Mutations in a minibinder against a Bacillales Toprim domain-containing protein

The target is a Toprim domain-containing protein from Bacillales.

Target sequence: MPIDKVIIVEGRSDKQRILRLIAEPVEIICTNGTVSPTRLEEILAPYDQLEIYVFVDADKSGEKLRALIKREFPEALHLYTDPAYREVATTPMKVLATVLLGANIDVKAEFIA

Starting binder sequence: EKFEIKIFALKLGDGYYFVLVKAKKNGKTILADSIAKEFKNEKELEEFIAEIYKKYKEEAEEILR

Co-folded model of the target and the binder:
Amino acid sequence: MPIDKVIIVEGRSDKQRILRLIAEPVEIICTNGTVSPTRLEEILAPYDQLEIYVFVDADKSGEKLRALIKREFPEALHLYTDPAYREVATTPMKVLATVLLGANIDVKAEFIA
Amino acid sequence: EKFEIKIFALKLGDGYYFVLVKAKKNGKTILADSIAKEFKNEKELEEFIAEIYKKYKEEAEEILR
Repeated sequence: MPIDKVIIVEGRSDKQRILRLIAEPVEIICTNGTVSPTRLEEILAPYDQLEIYVFVDADKSGEKLRALIKREFPEALHLYTDPAYREVATTPMKVLATVLLGANIDVKAEFIA
Repeated sequence: EKFEIKIFALKLGDGYYFVLVKAKKNGKTILADSIAKEFKNEKELEEFIAEIYKKYKEEAEEILR
């Protein structure tokens, strides 16, 4: 069926963790570093009709990326975890699943409990 | 010129809530943030919502400058 959601993450390890959780088709894009406004538009242009989600670390590089996306794509939904889990990579899988479920992204049943 | 902050909370189970914050200007979303967090009770959730409202009101005003 058609993909209607895209999640922006910083790195491939974050992407792999999310891919293990989701139970619906979702495109996941890694920025892999500094992103200019022009580069961001190039990356997201193929997905301009999709729901855009941002799930990046709570550090200076992540905050910079979020600020850029908030300016360029204000409708994008920014996903955060409990501040105690500063990075996506260190967030327990159950907590990640909870974030995704709250955002109306289907998650595999084994992670719901 | 019309500026609004709306906060929605959805109970997810096991003490977890999904809290969504949307800021709008003239009906258009300018910021959408969310967090899934555990709270011991609904009083803690209400206190968190009040703190978040204050934080995002300040943050949204900076964005609009």

All structures and binding effects described here are computed, and none has been measured.

1. The first design makes K37H in the starting binder, which serves as the parent sequence until a better one replaces it. Lys37, on the binder's third strand, only grazes the target's Asp82. The mutation is predicted to impair binding, and it is not kept. The variant has no reliable modelled position on the target, so its contacts are unknown. Histidine is shorter, stiffer and usually uncharged, and may suit this spot beside an aspartate less well than a flexible lysine.

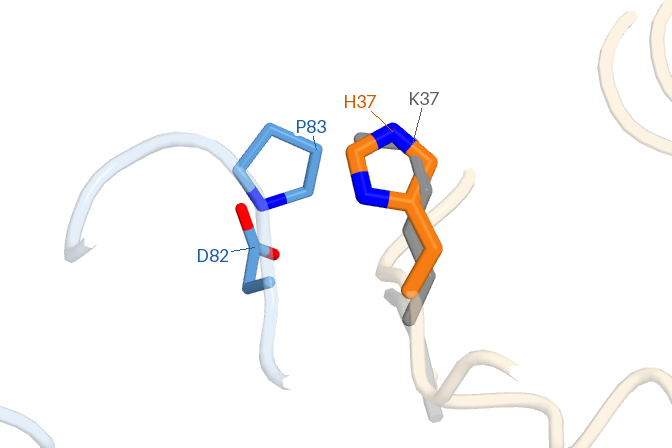
K37H beside the target's Asp82 and Pro83, with the old side chain gray, the new one orange and target residues blue, as in all the close-ups. Here and below, any dashes link polar atoms that lie close in one sampled model; a bond that most other predictions lack is treated as absent in the text.

2. R65Q changes the binder's last residue, a loop arginine with no lasting contact to the target. Predicted binding is essentially unchanged, and the parent sequence stays. Gln65 also makes no stable contact, which probably explains the indifference. A backbone hydrogen bond appears elsewhere, between the binder's Ala36 and the target's Tyr80, without a clear benefit.

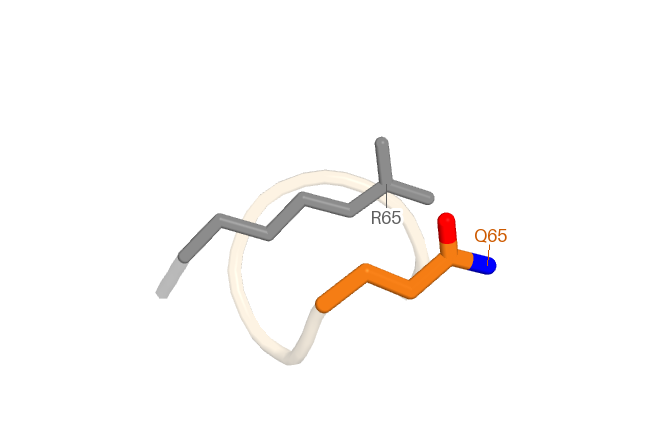
R65Q, with the old binder laid onto the new pose and no target residue close enough to draw.

3. Next comes Y16T+F18Y+T29L. On the binder's second strand, Tyr16 rests against the target's Thr98, and Phe18 against its Gly102 and Ala103, all in one helix. Thr29, on the third strand, touches the target's Glu75. The combination is predicted to destabilize the complex and is dropped. No trustworthy pose emerges, and the mutations cannot be judged separately. Possible costs are the lost ring at position 16 and a new hydroxyl at position 18, facing a nonpolar patch.

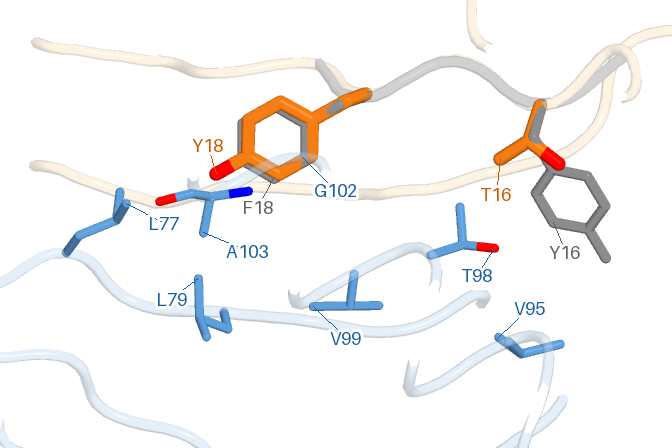
F18Y and Y16T laid onto the earlier design's pose, near the target's Leu77, Leu79, Val95, Thr98, Val99, Gly102 and Ala103.

4. L20A+A32Y+A36T alters the binder's second and third strands. Leu20 brushes the target's Leu77. Ala32 also lies against Leu77 and forms a backbone hydrogen bond with the target's His78, while Ala36 meets the target's Thr98 and Val99. These mutations are predicted to be harmful together, so the parent sequence is retained. The variant's placement is uncertain. A tyrosine may be too large where the two backbones pair, though either of the other mutations could be responsible.

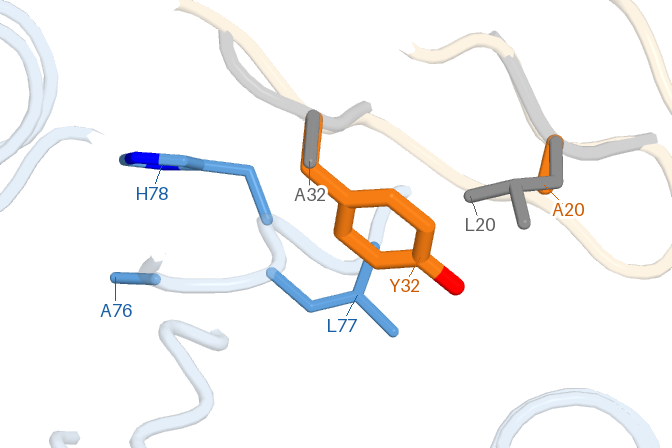
A32Y and L20A laid onto the earlier design's pose, beside the target's Ala76, Leu77 and His78.

5. This design carries A32N+S34L+K37R+I63L. The binder's Ala32 sits at the target's Leu77 and His78, and Lys37 is just within reach of Asp82. Ser34 pairs its backbone with the target's His78 and Tyr80, and its hydroxyl bonds to the His78 backbone. Ile63, in the binder's helix, has no persistent target contact. The set is predicted to improve binding and becomes the parent sequence. Asn32 keeps the alanine's contacts and adds a hydrogen bond to the backbone of the target's Glu75. Leu34 gives up the hydroxyl bond but preserves the strand pairing, and nestles among the target's Leu77, Leu79, Gly102 and Ala103. Arg37 lies against Asp82, and Leu63 makes no stable contact. Elsewhere, the binder's Thr29 gains a hydrogen bond to Glu75, Tyr16 shifts from the target's Thr98 to Val95, Phe18 trades Ala103 for Thr98, and Leu12 leaves Gly102. Filling the hydrophobic patch between the target's strand and helix is a plausible source of the gain, as is the asparagine's bond, but neither is isolated.

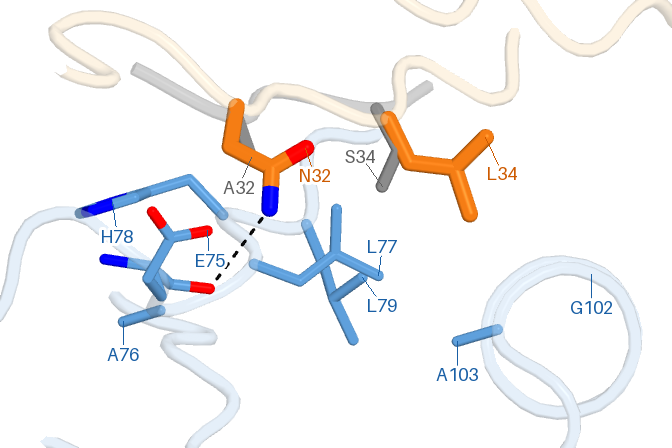
S34L and A32N with the target's Glu75, Ala76, Leu77, His78, Leu79, Gly102 and Ala103.

6. In L20Q+L34I+R37Q, the binder residues replaced are Leu20 at the fringe of the target's Leu77, Leu34 in the hydrophobic patch, and Arg37 against the target's Asp82. The result is predicted to impair binding and is set aside. It yields no dependable pose. Isoleucine branches closer to the backbone than leucine and may fit the patch poorly, while Gln20 brings a polar group to its edge. The share of each mutation is unknown.

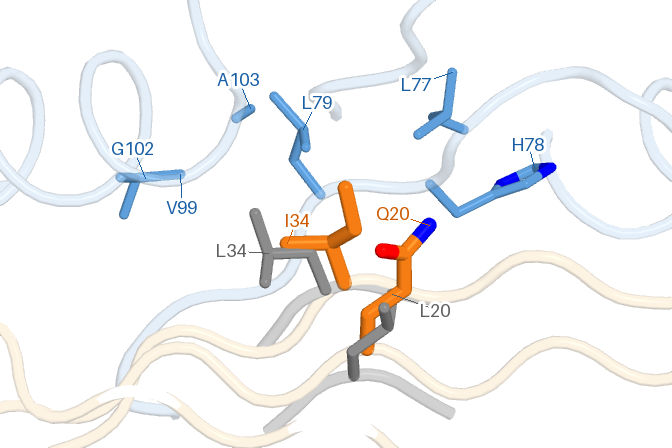
L34I and L20Q near the target's Leu77, His78, Leu79, Val99, Gly102 and Ala103.

7. R37M alone replaces the binder arginine that leans on the target's Asp82. The swap is predicted to be harmless, though without advantage, and Arg37 stays. Met37 touches both Asp82 and the neighboring Pro83. A positive charge therefore seems dispensable here. Lysine, arginine and methionine share a long, flexible chain that histidine lacks, and this may be what matters.

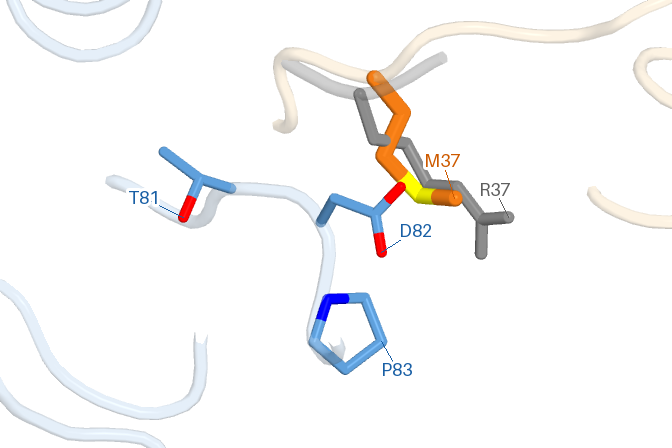
R37M beside the target's Thr81, Asp82 and Pro83.

8. T29N+D33M+A36T+R37E runs along the binder's third strand. Thr29 hydrogen-bonds to the target's Glu75, and Asp33 forms a salt bridge with its Lys70 while touching Tyr80. Ala36 now pairs with the Tyr80 backbone and contacts Val99, and Arg37 meets Asp82. The design is predicted to destabilize the complex severely and is discarded. With no credible pose, the reasons are conjecture. Met33 cannot form the salt bridge, and Glu37 puts a negative charge beside an aspartate, so two electrostatic penalties may add up.

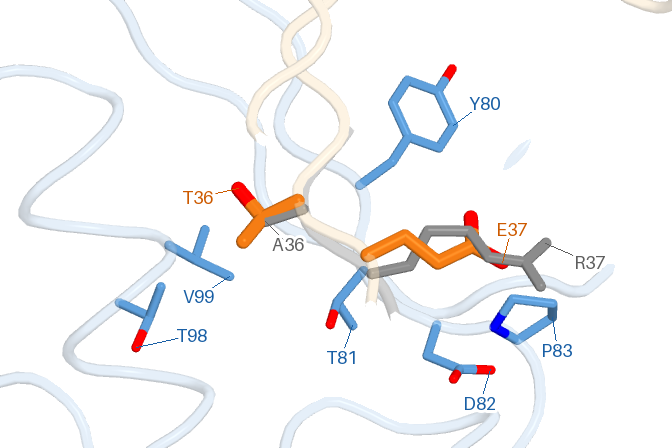
A36T and R37E among the target's Tyr80, Thr81, Asp82, Pro83, Thr98 and Val99.

9. N32V replaces the binder asparagine that bonds to the target's Glu75 backbone, touches Leu77 and pairs with His78. A large loss of binding is predicted, and Asn32 is retained. The variant cannot be placed with confidence. Valine has no side-chain hydrogen bond to offer. Since alanine also lacks one and still gives a modelled interface in the starting binder, valine's branching may additionally crowd the site.

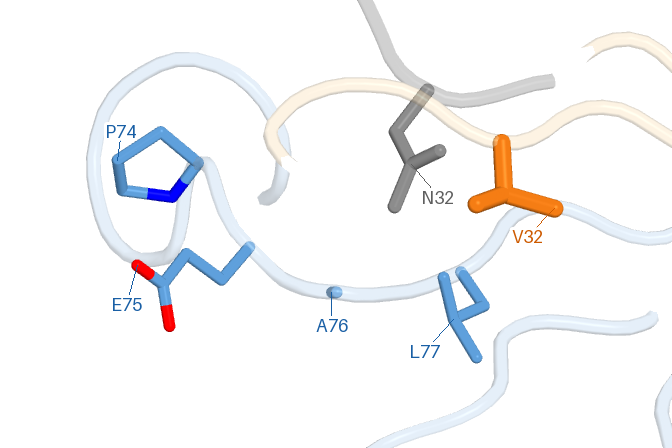
N32V next to the target's Pro74, Glu75, Ala76 and Leu77.

10. D33S+I35L+A36G involves the binder's Asp33, partner of the target's Lys70, along with Ile35 against the target's Tyr80 and Ala36 at Tyr80 and Val99. The trio is predicted to be harmful and is not adopted. Again the pose is unresolved. Serine gives up the charge pair, and glycine removes a methyl group while loosening the strand. Either could contribute, as could the reshaped side chain at position 35.

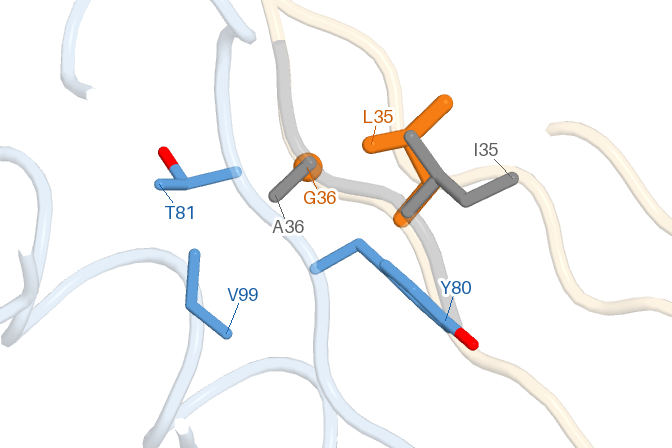
A36G and I35L with the target's Tyr80, Thr81 and Val99.

11. K28A shortens a lysine on the binder's third strand that has no consistent target contact. It is predicted to leave binding about the same, so the parent sequence is unchanged. Ala28 makes no stable contact either, and the binder's Tyr16 loses touch with the target's Val95 at little apparent cost. Position 28 seems peripheral.

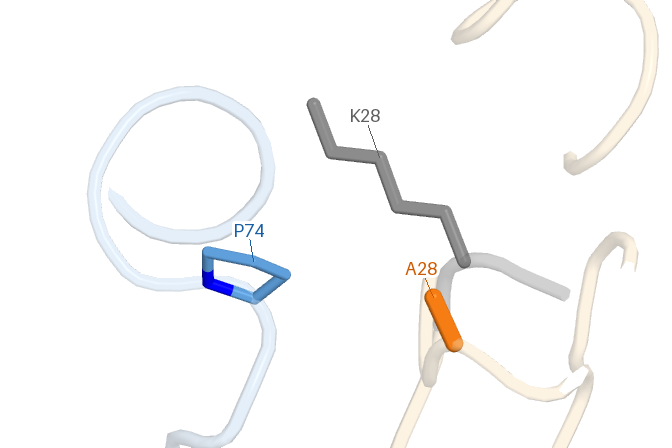
K28A near the target's Pro74.

12. D14N neutralizes an aspartate in a binder loop, again one without a regular target contact. This mutation is predicted to be helpful and enters the parent sequence. Asn14 makes only a glancing contact with the target's Lys94. That does not explain the gain, especially as an aspartate would ordinarily suit a nearby lysine.

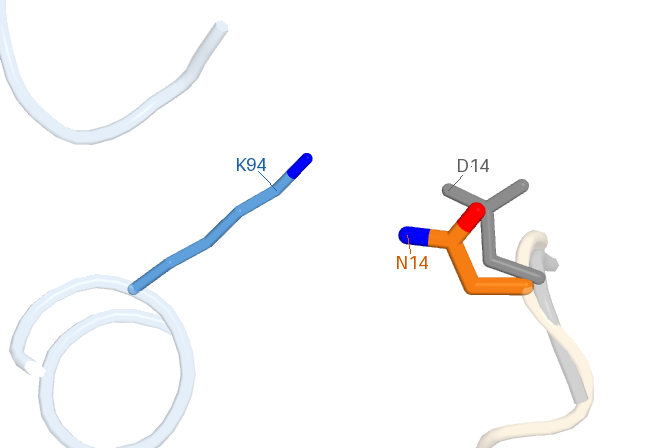
D14N and the target's Lys94.

13. N32H returns to the binder asparagine beside the target's Glu75, Leu77 and His78. The exchange is predicted to be neutral, and Asn32 remains. His32 preserves the hydrogen bond to the Glu75 backbone, the Leu77 contact and the strand pairing, and also touches the target's Ala76. The binder's Lys22 gains a salt bridge with Glu75. Histidine, like asparagine and unlike valine, can donate a side-chain hydrogen bond, which probably makes the two interchangeable here.

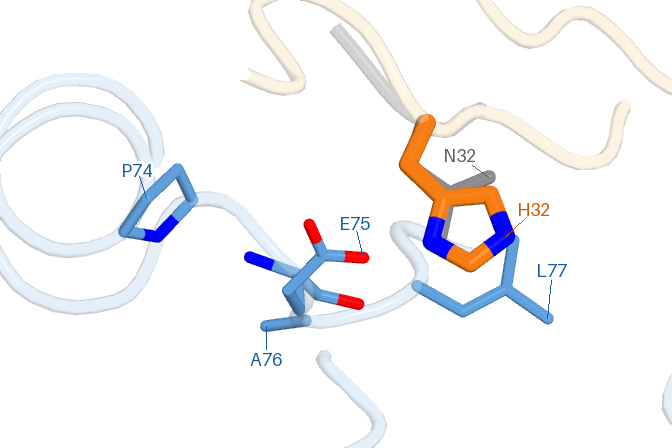
N32H alongside the target's Pro74, Glu75, Ala76 and Leu77.

14. A36R puts a long, charged side chain in place of the binder's Ala36. In the current parent sequence, the alanine touches the target's Val99, and its backbone hydrogen-bonds with Tyr80, Thr81 and Asp82. The mutation is predicted to impair binding and is left behind. Arg36 spreads across the target's Val95, Thr98 and Val99, but only its bond to Tyr80 survives. The binder's Phe18 gains Val99, while Tyr16 loses Val95 and Arg37 loses Asp82. Arginine is probably too bulky and polar for this largely hydrophobic spot, and may push the end of the strand away.

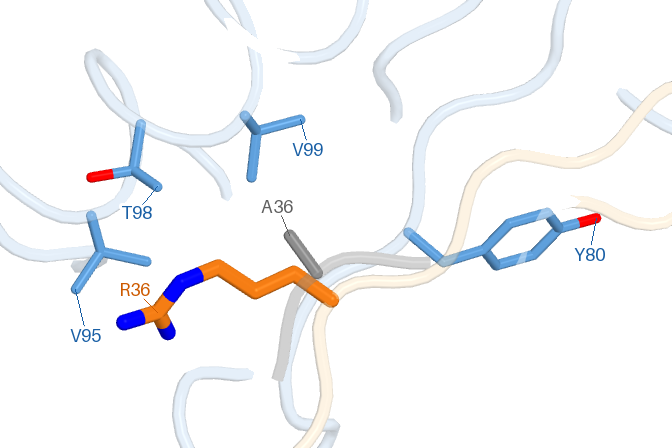
A36R with the target's Tyr80, Val95, Thr98 and Val99.

15. A36V gives the same binder alanine, facing the target's Val99, two more carbons. Valine is predicted to stabilize the complex, and this design becomes the parent sequence. Val36 contacts the target's Thr98 and Val99 and keeps the hydrogen bonds with Tyr80 and Thr81. The bond with Asp82 goes, as does the contact between the binder's Phe18 and Thr98. A compact, nonpolar residue that favors strands likely fills the space without arginine's disruption. Threonine has a similar shape but is polar, and it appears only alongside other mutations, so its own effect is unknown.

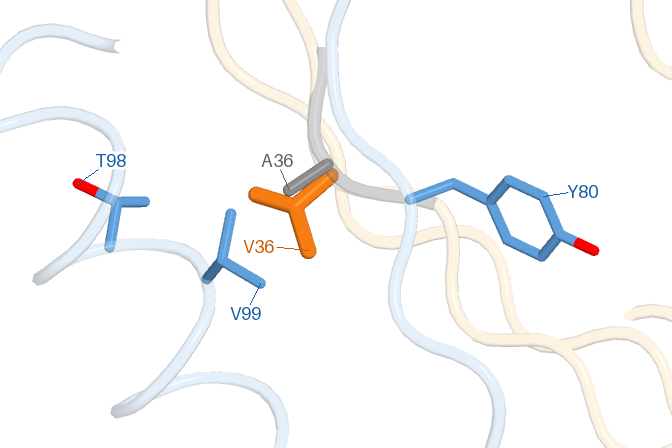
A36V against the target's Tyr80, Thr98 and Val99.

16. F18L+K24L+I49V combines two mutations on the binder's second strand with one in its helix. Phe18 rests on the target's Gly102, whereas Lys24 and Ile49 have no sustained target contact. The design is predicted to improve binding greatly and takes over as the parent sequence. Leu18 still meets Gly102, and Leu24 and Val49 remain off the interface. Elsewhere, the binder's Leu31 gains contact with the target's Lys70, Asp33 hydrogen-bonds to Tyr80, and Arg37 forms a salt bridge with Asp82. Leu34 loses Gly102, and Val36 loses its bond to Thr81. The smaller residue at position 18, or changes within the binder's own fold, may let the sheet settle better, but no single mutation can be credited.

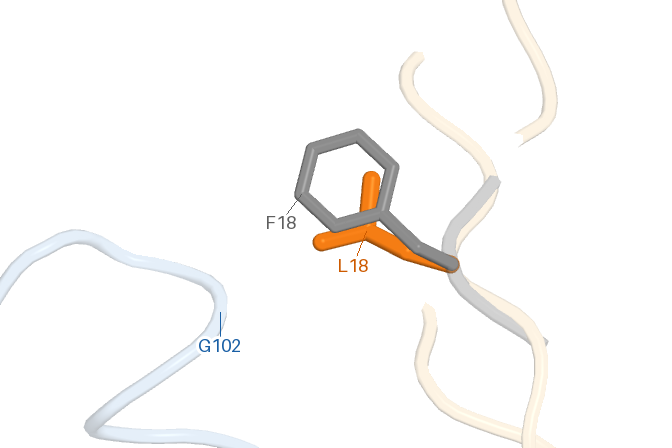
F18L beside the target's Gly102.

17. A9P+G13K+I30V changes Ala9 and Gly13 on the binder's first strand, neither in lasting contact with the target, and Ile30, which skims the target's Lys70 and Pro74. Together they are predicted to destabilize the complex, and none is kept. Pro9 and Lys13 make no stable contact, and Val30 skims the same residues. The binder's Asn14 gains a hydrogen bond to the target's Thr98, Tyr16 reaches Lys94, and Leu34 regains Gly102. However, Asp33 loses its hydrogen bond to Tyr80, and Leu63 loses a contact with the target's Arg71. These mixed shifts do not clearly explain the result. Proline in a strand, or the loss of a flexible glycine, may strain the binder's fold.

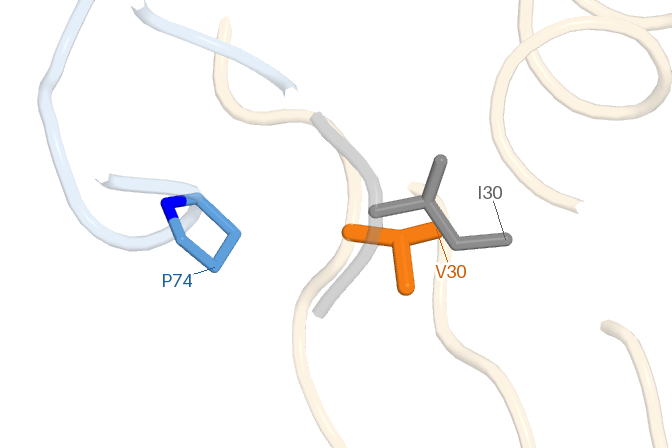
I30V near the target's Pro74.

18. N32E introduces an acid in place of the binder asparagine that bonds to the target's Glu75 backbone and lies along Leu77 and His78. The mutation is predicted to be very harmful and is rejected. No convincing pose is found. A charged glutamate cannot donate a side-chain hydrogen bond as asparagine and histidine can, and it may also be repelled by Glu75.

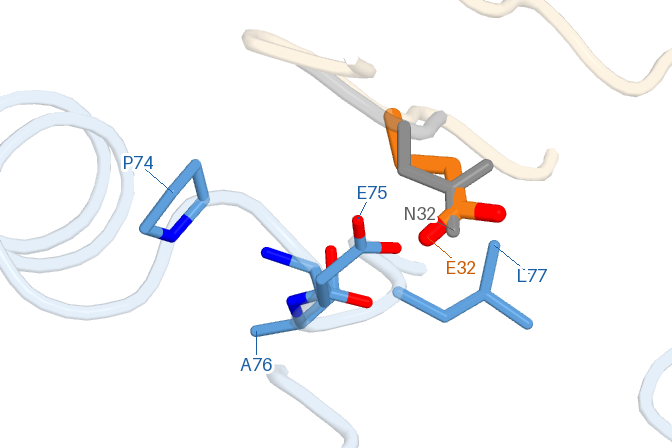
N32E laid onto the earlier design's pose, by the target's Pro74, Glu75, Ala76 and Leu77.

The best design overall is design 16, which carries D14N+F18L+K24L+A32N+S34L+A36V+K37R+I49V+I63L. It is predicted to bind far better than the starting binder, and its interface is modelled with confidence.

Final binder sequence: EKFEIKIFALKLGNGYYLVLVKALKNGKTILNDLIVREFKNEKELEEFVAEIYKKYKEEAEELLR

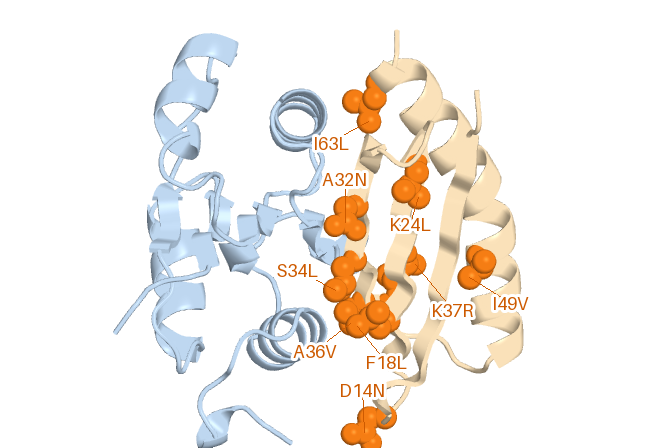
The whole final complex, with the target pale blue, the binder pale orange and the side chains that differ from the start as orange spheres.

The predictions favor a binder whose third strand pairs with the target's strand at His78 and Tyr80, through the backbones of positions 32, 34 and 36. At position 32 they favor a hydrogen-bond donor, asparagine or histidine, for the target's Glu75 backbone. At position 36 they favor a compact hydrophobic residue, valine, against Val99. Leucine at position 34 sits among the target's Leu77, Leu79 and Ala103, and leucine at 18 covers Gly102, although both are supported only in combination with other mutations. Position 37 appears to need a long, flexible side chain near the target's Asp82, with arginine and methionine about equal.

Around this core, the best model holds the target's Lys70 between the binder's acidic Asp33 and Glu59 and its nonpolar Leu31 and Leu63. The binder's Thr29 bonds to Glu75, Ile35 rests on Tyr80, and Tyr16 meets Val95. Asparagine is favored over aspartate at binder position 14, for unclear reasons.

The predictions argue most directly against valine or glutamate at binder position 32, arginine at 36 and histidine at 37. On the weaker evidence of combined mutations, they also discourage removing the acid at 33, placing an acid at 37, and putting glycine or proline into the binder's strands.